A nanobody against a DUF5615 protein, step by step

The surface this nanobody covers is largely nonpolar: an exposed stretch of beta strand, a neighboring helix, and loops bearing aromatic side chains. It belongs to a DUF5615 domain-containing protein from a Vulcanimicrobiota bacterium.

Target sequence: MRLLIDENCAQAELLSRLRAAGHDVETVVAAIGSGARDEDVVSYAVAQRRAIVTKDAADFTELLFGRDDHAGLLLIHEGVHEPRMTAADLARAIENLSAIYPSVDAYVVSLNAFVW

Starting nanobody: QVQLVESGGGSVQAGGSLRLSCAASGSTLSRYNVGWFRQAPGKEREGVAALGPNGGSTYYANSVKGRFTVSLDNAKNTVYLQMNSLKPEDTALYYCAAVIYLIPDPLDPSFYDYWGQGTQVTVSA

Predicted structure:
């Protein structure tokens, strides 16, 4: 998949695992810069046809809701009642997702649902 | 955020047809996975048919393939289940459900967030 990894989940082990699996990975920090506005992240991802991977579910869901021009939004949910996903879990969830859905264009995904 | 109301249930003889409706308010159904589920007395709720977001793929349980068709009317914000060649085994309480995310199995009720109240379908021999 063509991925844009948000600053809040751009851990080195995740990036290494995704690249080893053959995914085309950019980070928000490398492509846009640290502290980038969510609107600029969305604009870059749409222009570059990259699915956004982020822990910031509320803001990105609001920005992309009702749009059909984006390349996908892949959410990582964390909280008191949500088990934390390791880098290995996240990489596996993205692999499982891509095996089931050839395209995630215009879709929102909870990666937590794809860990098996 | 989305409210779902099923209708169109009733009694019909085997071999007959019914069309169930799932009318939505509060949000646009085309952005959701929408599924039809059924529960017969003493049985677990099971997936029947589902429609992916944005006019996406359709999914059917093996027991209903070729007999049931799921569709969306965007103008009415309503999902339909056309049920043809009905059998007594199709007798159940039918539910409409929705979820905003892509999910691993559109026929698995555990992935769905929003549910209607159900509409009864009774098929007599």
């Amino acid at each position: 998949m063509r991925l844009l990894i948000d600053e809040n989940c751009a851990q080195a082990e995740l990036l290494s695992r995704l690249r080893a699996a053959g995914h085309d990975v950019e980070t928000v920090v490398a492509a846009i810069g640290s502290g980038a506005r969510d609107e600029d992240v969305v604009s870059y991802a749409v222009a570059q046809r990259r699915a956004i991977v982020t822990k910031d579910a509320a803001d990105f869901t609001e920005l992309l809701f009702g749009r059909d021009d984006h390349a996908g939004l892949l959410l990582i949910h964390e909280g008191v009642h949500e088990p934390r996903m390791t880098a290995a879990d996240l990489a596996r969830a993205i692999e499982n997702l891509s095996a089931i859905y050839p395209s995630v264009d215009a879709y929102v995904v909870s990666l937590n649902a794809f860990v098996w | 955020q989305v409210q779902l109301v099923e209708s169109g249930g009733g009694s019909v003889q085997a071999g007959g047809s019914l069309r169930l409706s799932c009318a939505a308010s509060g949000s646009t159904l085309s952005r959701y996975n929408v599924g039809w589920f059924r529960q017969a007395p003493g049985k677990e709720r099971e997936g029947v048919a589902a429609l992916g977001p944005n006019g996406g793929s359709t999914y059917y349980a093996n027991s209903v393939k070729g007999r049931f068709t799921v569709s969306l009317d965007n103008a009415k914000n309503t999902v339909y289940l056309q049920m043809n060649s009905l059998k007594p085994e199709d007798t159940a309480l039918y539910y409409c459900a929705a979820v905003i995310y892509l999910i691993p199995d559109p026929l698995d009720p555990s992935f769905y967030d929003y549910w209607g109240q159900g509409t009864q379908v009774t098929v007599s021999a």

Nothing here is measured: the structures come from a prediction model, and each effect reflects its assessment of the interface. Numbering is sequential along each chain, with no antibody scheme.

The binder's CDR3 loop lies against the target's strand at Val108 and reaches the helix at Ala113. CDR1 meets the target's Phe65 loop, and CDR2 touches its Tyr107. Each step mutates the parent, the best design so far.

Step one changes asparagine 33 to threonine in CDR1 and glycine 55 to alanine in CDR2, and the predicted effect is positive. Neither position contacts the target steadily, before or after, so the contacts offer no explanation, and neither mutation can take sole credit. Both carry forward.

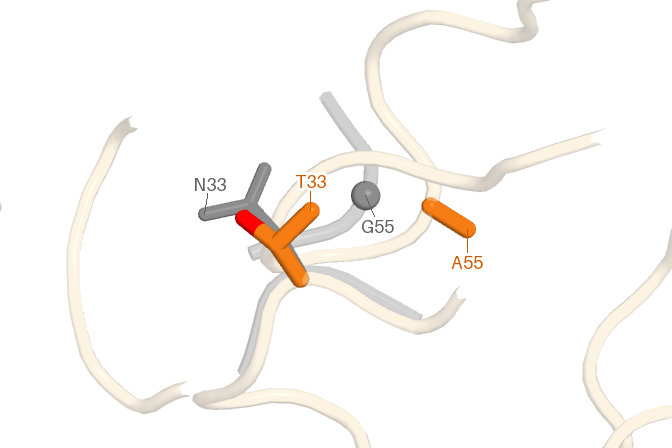
Asparagine 33 to threonine and glycine 55 to alanine, with old side chains gray and new ones orange; target residues, blue in the close-ups, are too distant to appear. Only one of the repeated predictions is pictured each time, with dashes for its possible hydrogen bonds; the description keeps to bonds found in a majority of the models.

Step two, leucine 102 to asparagine with proline 104 to threonine, underperforms badly in silico. In the parent, Leu102 nestles against the target's Tyr101, Tyr107 and Val109 and forms a backbone hydrogen bond with Val108, while Pro104 rests on its Ala113, Phe114 and Trp116. The variant cannot be placed confidently, plausibly because polar groups now face two greasy patches.

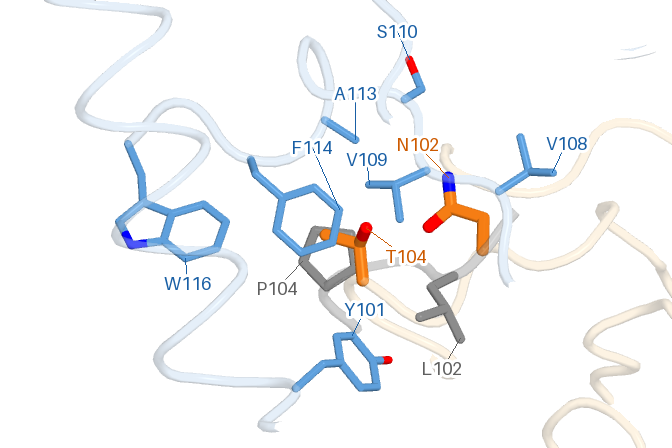
Leucine 102 to asparagine and proline 104 to threonine, overlaid on the parent's pose near the target's Tyr101, Val109, Phe114 and Trp116.

Step three changes leucine 102 to phenylalanine and phenylalanine 111 to tyrosine, and is predicted to bind far worse. No reliable arrangement emerges. A ring may be too bulky for leucine's niche, although the binder's Phe111, which touches the target's Ala113, changes too.

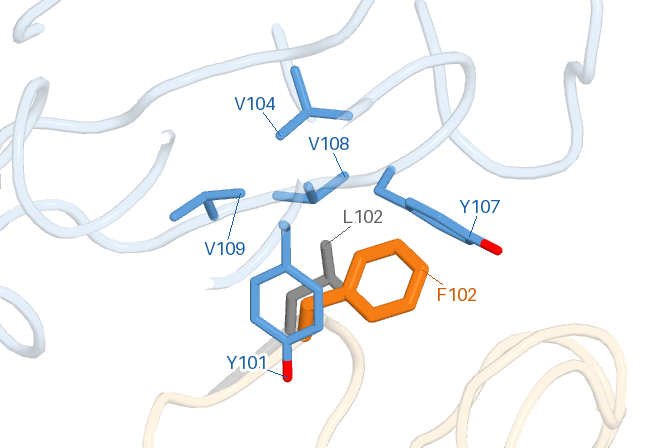
Leucine 102 to phenylalanine, superposed on the parent's pose beside the target's Tyr101, Tyr107 and Val109.

Step four tries phenylalanine 111 to tyrosine alone, and the predicted effect is neutral. Either ring leans on the target's Ala113, so the hydroxyl seems tolerated. That points to Phe102 as the problem in step three. The parent keeps Phe111.

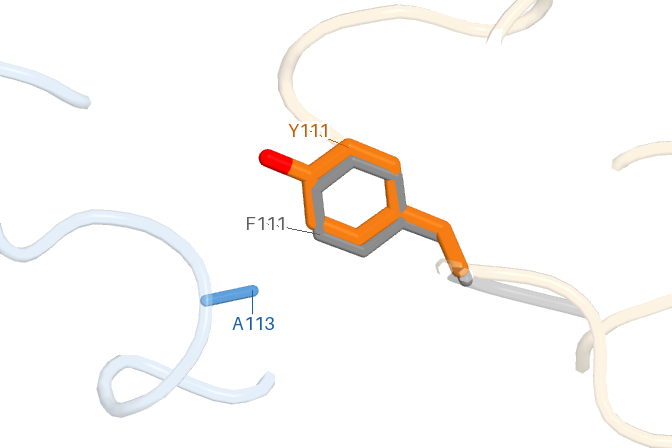
Phenylalanine 111 to tyrosine next to the target's Ala113.

In step five, asparagine 54 to glycine leaves predicted binding about the same. This CDR2 asparagine only grazes the target's Tyr107, and glycine makes no lasting contact, so there is apparently little to lose. Asn54 stays.

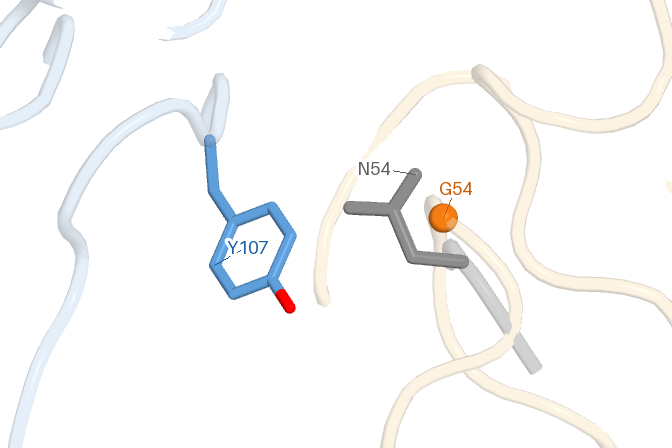
Asparagine 54 to glycine near the target's Tyr107.

Step six, tyrosine 101 to threonine, is predicted to bind worse. The binder's tyrosine spreads across the target's Val108, Val109 and Ser110, whereas threonine reaches only Val108. Covering less of the strand is the likely cost.

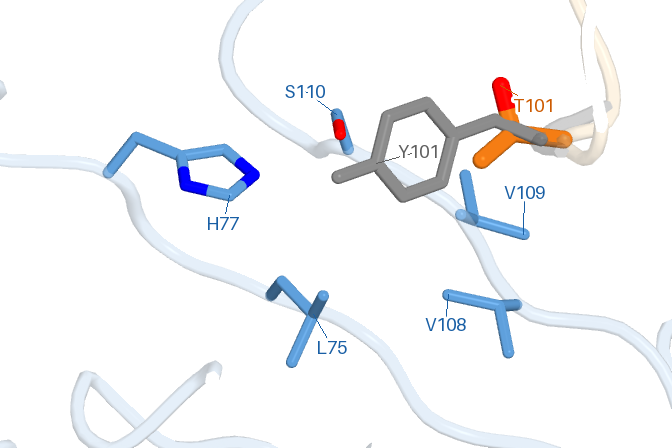
Tyrosine 101 to threonine beside the target's Val108, Val109 and Ser110.

With leucine 102 to isoleucine, step seven outperforms the parent in silico. Isoleucine keeps the same three packing partners and the backbone bond to the target's Val108, and the binder's Tyr101 gains contact with the target's His77. Moving the branch while preserving size and nonpolar character may subtly reseat the loop. Ile102 joins the parent.

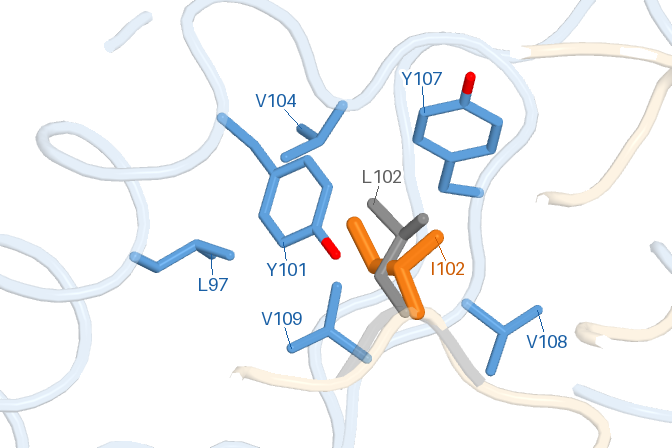
Leucine 102 to isoleucine among the target's Tyr101, Tyr107, Val108 and Val109.

Step eight takes isoleucine 102 to tryptophan, with a strongly negative predicted effect. Isoleucine fits among the target's Tyr101, Tyr107 and Val109, but with tryptophan the model finds no convincing complex. As with phenylalanine, being hydrophobic seems insufficient when the side chain is large.

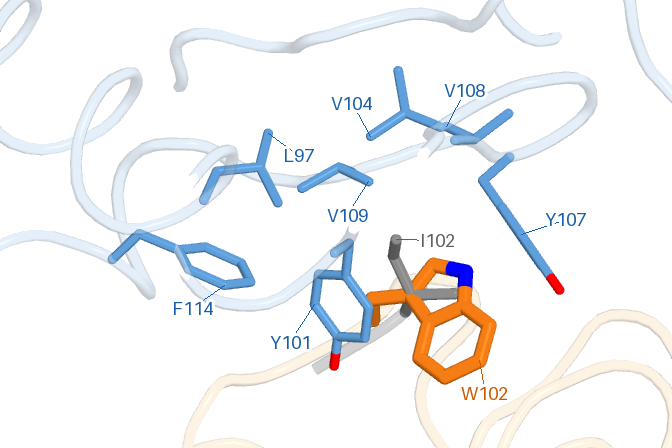
Isoleucine 102 to tryptophan near the target's Tyr101, Tyr107, Val109 and Phe114.

Step nine, isoleucine 102 to glutamate, is predicted to bind much worse, and its placement is uncertain. Glutamate would probably have to shed water from its charge to occupy isoleucine's niche, where the target's two tyrosines and valine offer no countercharge.

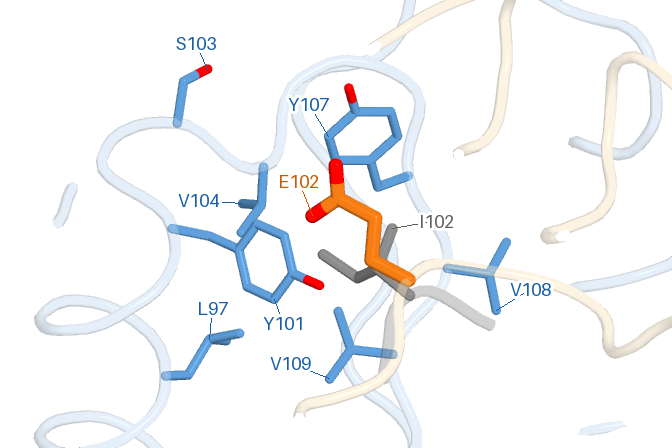
Isoleucine 102 to glutamate, laid over the parent's pose by the target's Tyr101, Tyr107 and Val109.

Step ten pairs tyrosine 101 to histidine with isoleucine 103 to threonine, and heavily underperforms in silico. In this parent, the binder's Tyr101 covers the strand and also hydrogen bonds to the target's His77, while Ile103 bonds through its backbone to the target's Tyr101. The variant has no dependable binding position. Histidine's shorter reach could be responsible, but so could the threonine.

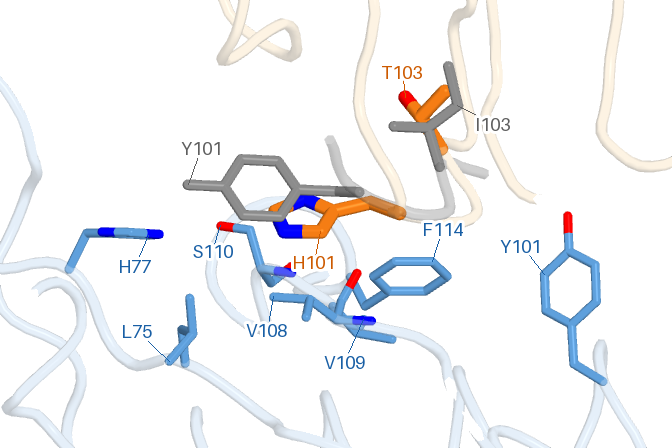
Tyrosine 101 to histidine and isoleucine 103 to threonine, with the target's His77, Tyr101 and Val108.

For step eleven, arginine 31 to proline and tyrosine 101 to alanine, the predicted effect is sharply negative. The binder's Arg31 normally lies against the target's Phe65 and Gly66, so long side chains are shortened in both CDR1 and CDR3. The model cannot settle on a complex, and either loss might account for that.

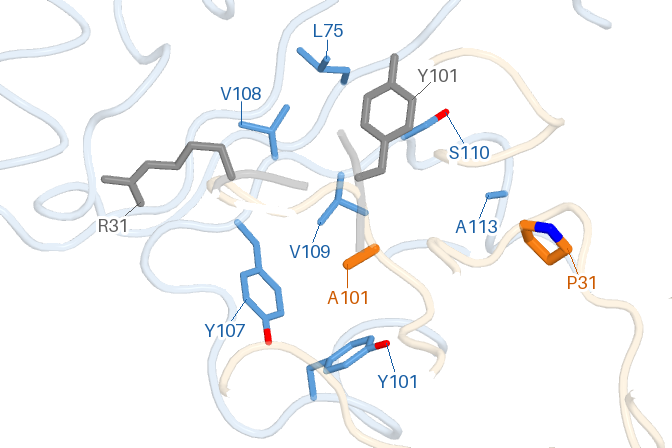
Arginine 31 to proline and tyrosine 101 to alanine, with target residues including Leu75, Val108 and Ser110.

Step twelve combines arginine 31 to tyrosine with isoleucine 102 to lysine and is predicted to bind far worse. Again the docking is uncertain. Lysine brings a charge to isoleucine's nonpolar niche, echoing glutamate, though replacing the arginine against the target's Phe65 may also contribute.

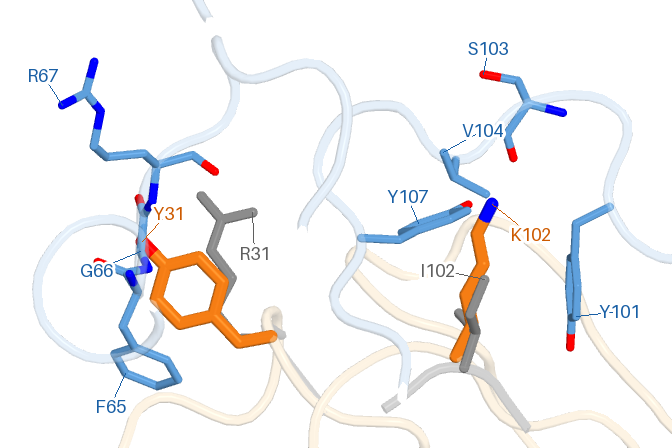
Arginine 31 to tyrosine and isoleucine 102 to lysine, overlaid on the parent's pose near the target's Phe65, Gly66, Tyr101 and Tyr107.

Step thirteen, isoleucine 100 to leucine with tyrosine 101 to phenylalanine, underperforms by a wide margin in silico. The binder's Ile100 only brushes the target's Thr61 and Val108, while phenylalanine lacks the hydroxyl that could bond to its His77. Both mutations are conservative, yet no trustworthy complex appears, and their effects cannot be separated.

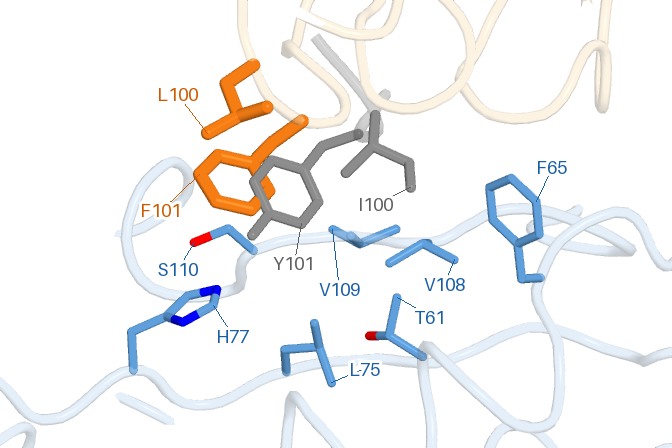
Isoleucine 100 to leucine and tyrosine 101 to phenylalanine, with the target's Thr61, Phe65, His77 and Val108.

Step fourteen changes arginine 31 to lysine and proline 104 to arginine, and the predicted effect is strongly negative. The model loses confidence in the placement. Lysine preserves the charge near the target's Phe65 loop, so the likelier cause, though untested alone, is swapping compact proline for a long, charged chain against the target's Phe114 and Trp116.

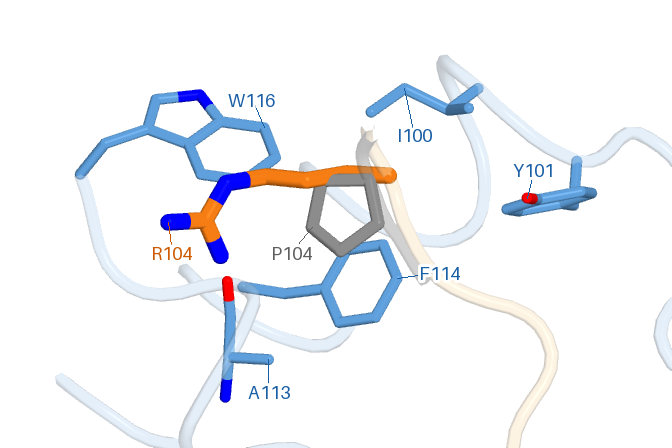
Proline 104 to arginine, superposed on the parent's pose beside the target's Ala113, Phe114 and Trp116.

Step fifteen, tyrosine 101 to alanine on its own, is predicted to bind far worse, with no reliable complex. A methyl group presumably cannot span the target's strand or reach His77. This mutation would suffice to explain step eleven, leaving the effect of Pro31 unknown.

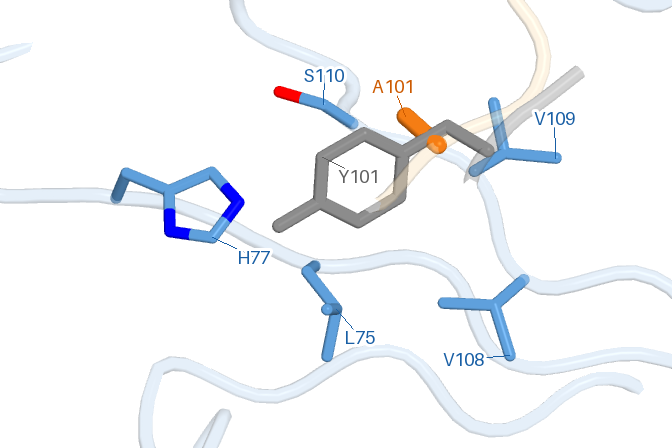
Tyrosine 101 to alanine near the target's His77, Val108, Val109 and Ser110.

In step sixteen, isoleucine 100 to threonine underperforms severely in silico and leaves the binder's position uncertain. Isoleucine's faint contacts with the target's Thr61 and Val108 do not explain so large a loss. It may help shape CDR3, which would also make Leu100 a suspect in step thirteen.

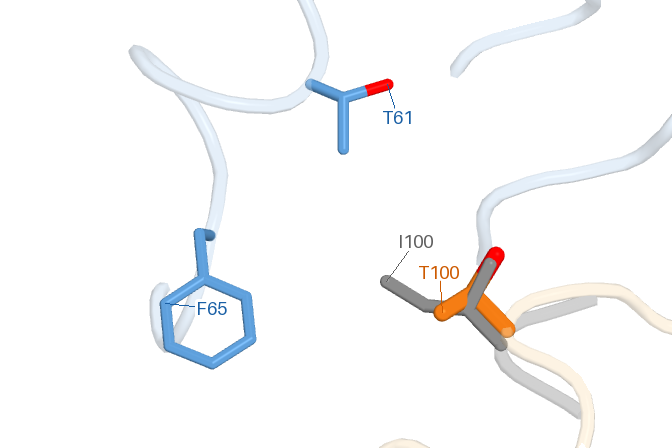
Isoleucine 100 to threonine near the target's Thr61 and Phe65.

Step seventeen changes valine 99 to threonine and isoleucine 102 to leucine, and is predicted to bind better. Leucine keeps isoleucine's packing and backbone bond, while neither residue at CDR3 position 99 touches the target steadily. Since leucine trailed isoleucine earlier, Thr99 is the likely source of the gain, perhaps by influencing the loop's shape. Both mutations are kept.

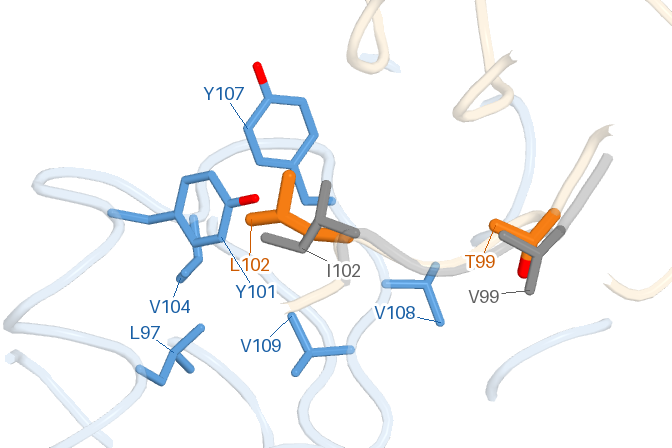
Valine 99 to threonine and isoleucine 102 to leucine, with the target's Tyr101, Tyr107, Val108 and Val109.

This is the best design overall, with a confidently modelled interface and far better predicted binding than the start. It differs only by Thr33, Ala55 and Thr99, none a steady contact. Its Arg31 now forms a salt bridge with the target's Asp68, and its Tyr32 joins Ile100 against the target's Phe65.

Final nanobody: QVQLVESGGGSVQAGGSLRLSCAASGSTLSRYTVGWFRQAPGKEREGVAALGPNAGSTYYANSVKGRFTVSLDNAKNTVYLQMNSLKPEDTALYYCAATIYLIPDPLDPSFYDYWGQGTQVTVSA

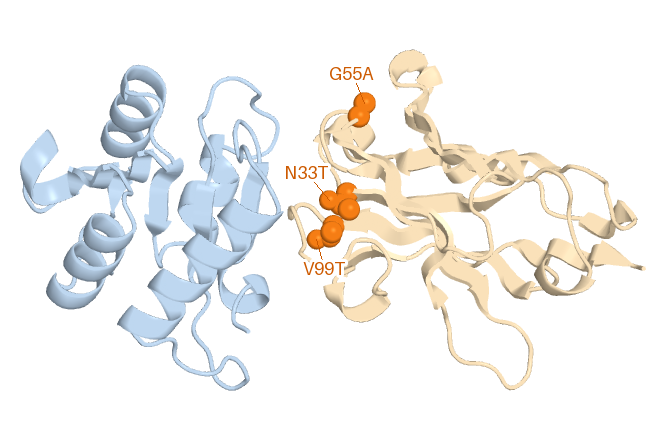
The final complex, with the target pale blue, the binder pale orange and side chains that differ from the start as orange spheres.

For this target, the predictions favor an interface carried by binder positions 100 to 104. They favor isoleucine at 100, tyrosine at 101 to cover the target's strand and reach His77, and leucine or isoleucine at 102, with backbone bonds from 102 and 103 intact. Proline at 104 and arginine at 31 look worth keeping, although neither is tested alone, and 111 accepts phenylalanine or tyrosine. The predictions disfavor threonine at 100, small side chains at 101, and bulky or charged ones at 102. Beyond that core, they favor exploring small changes in loop residues that do not themselves touch the target.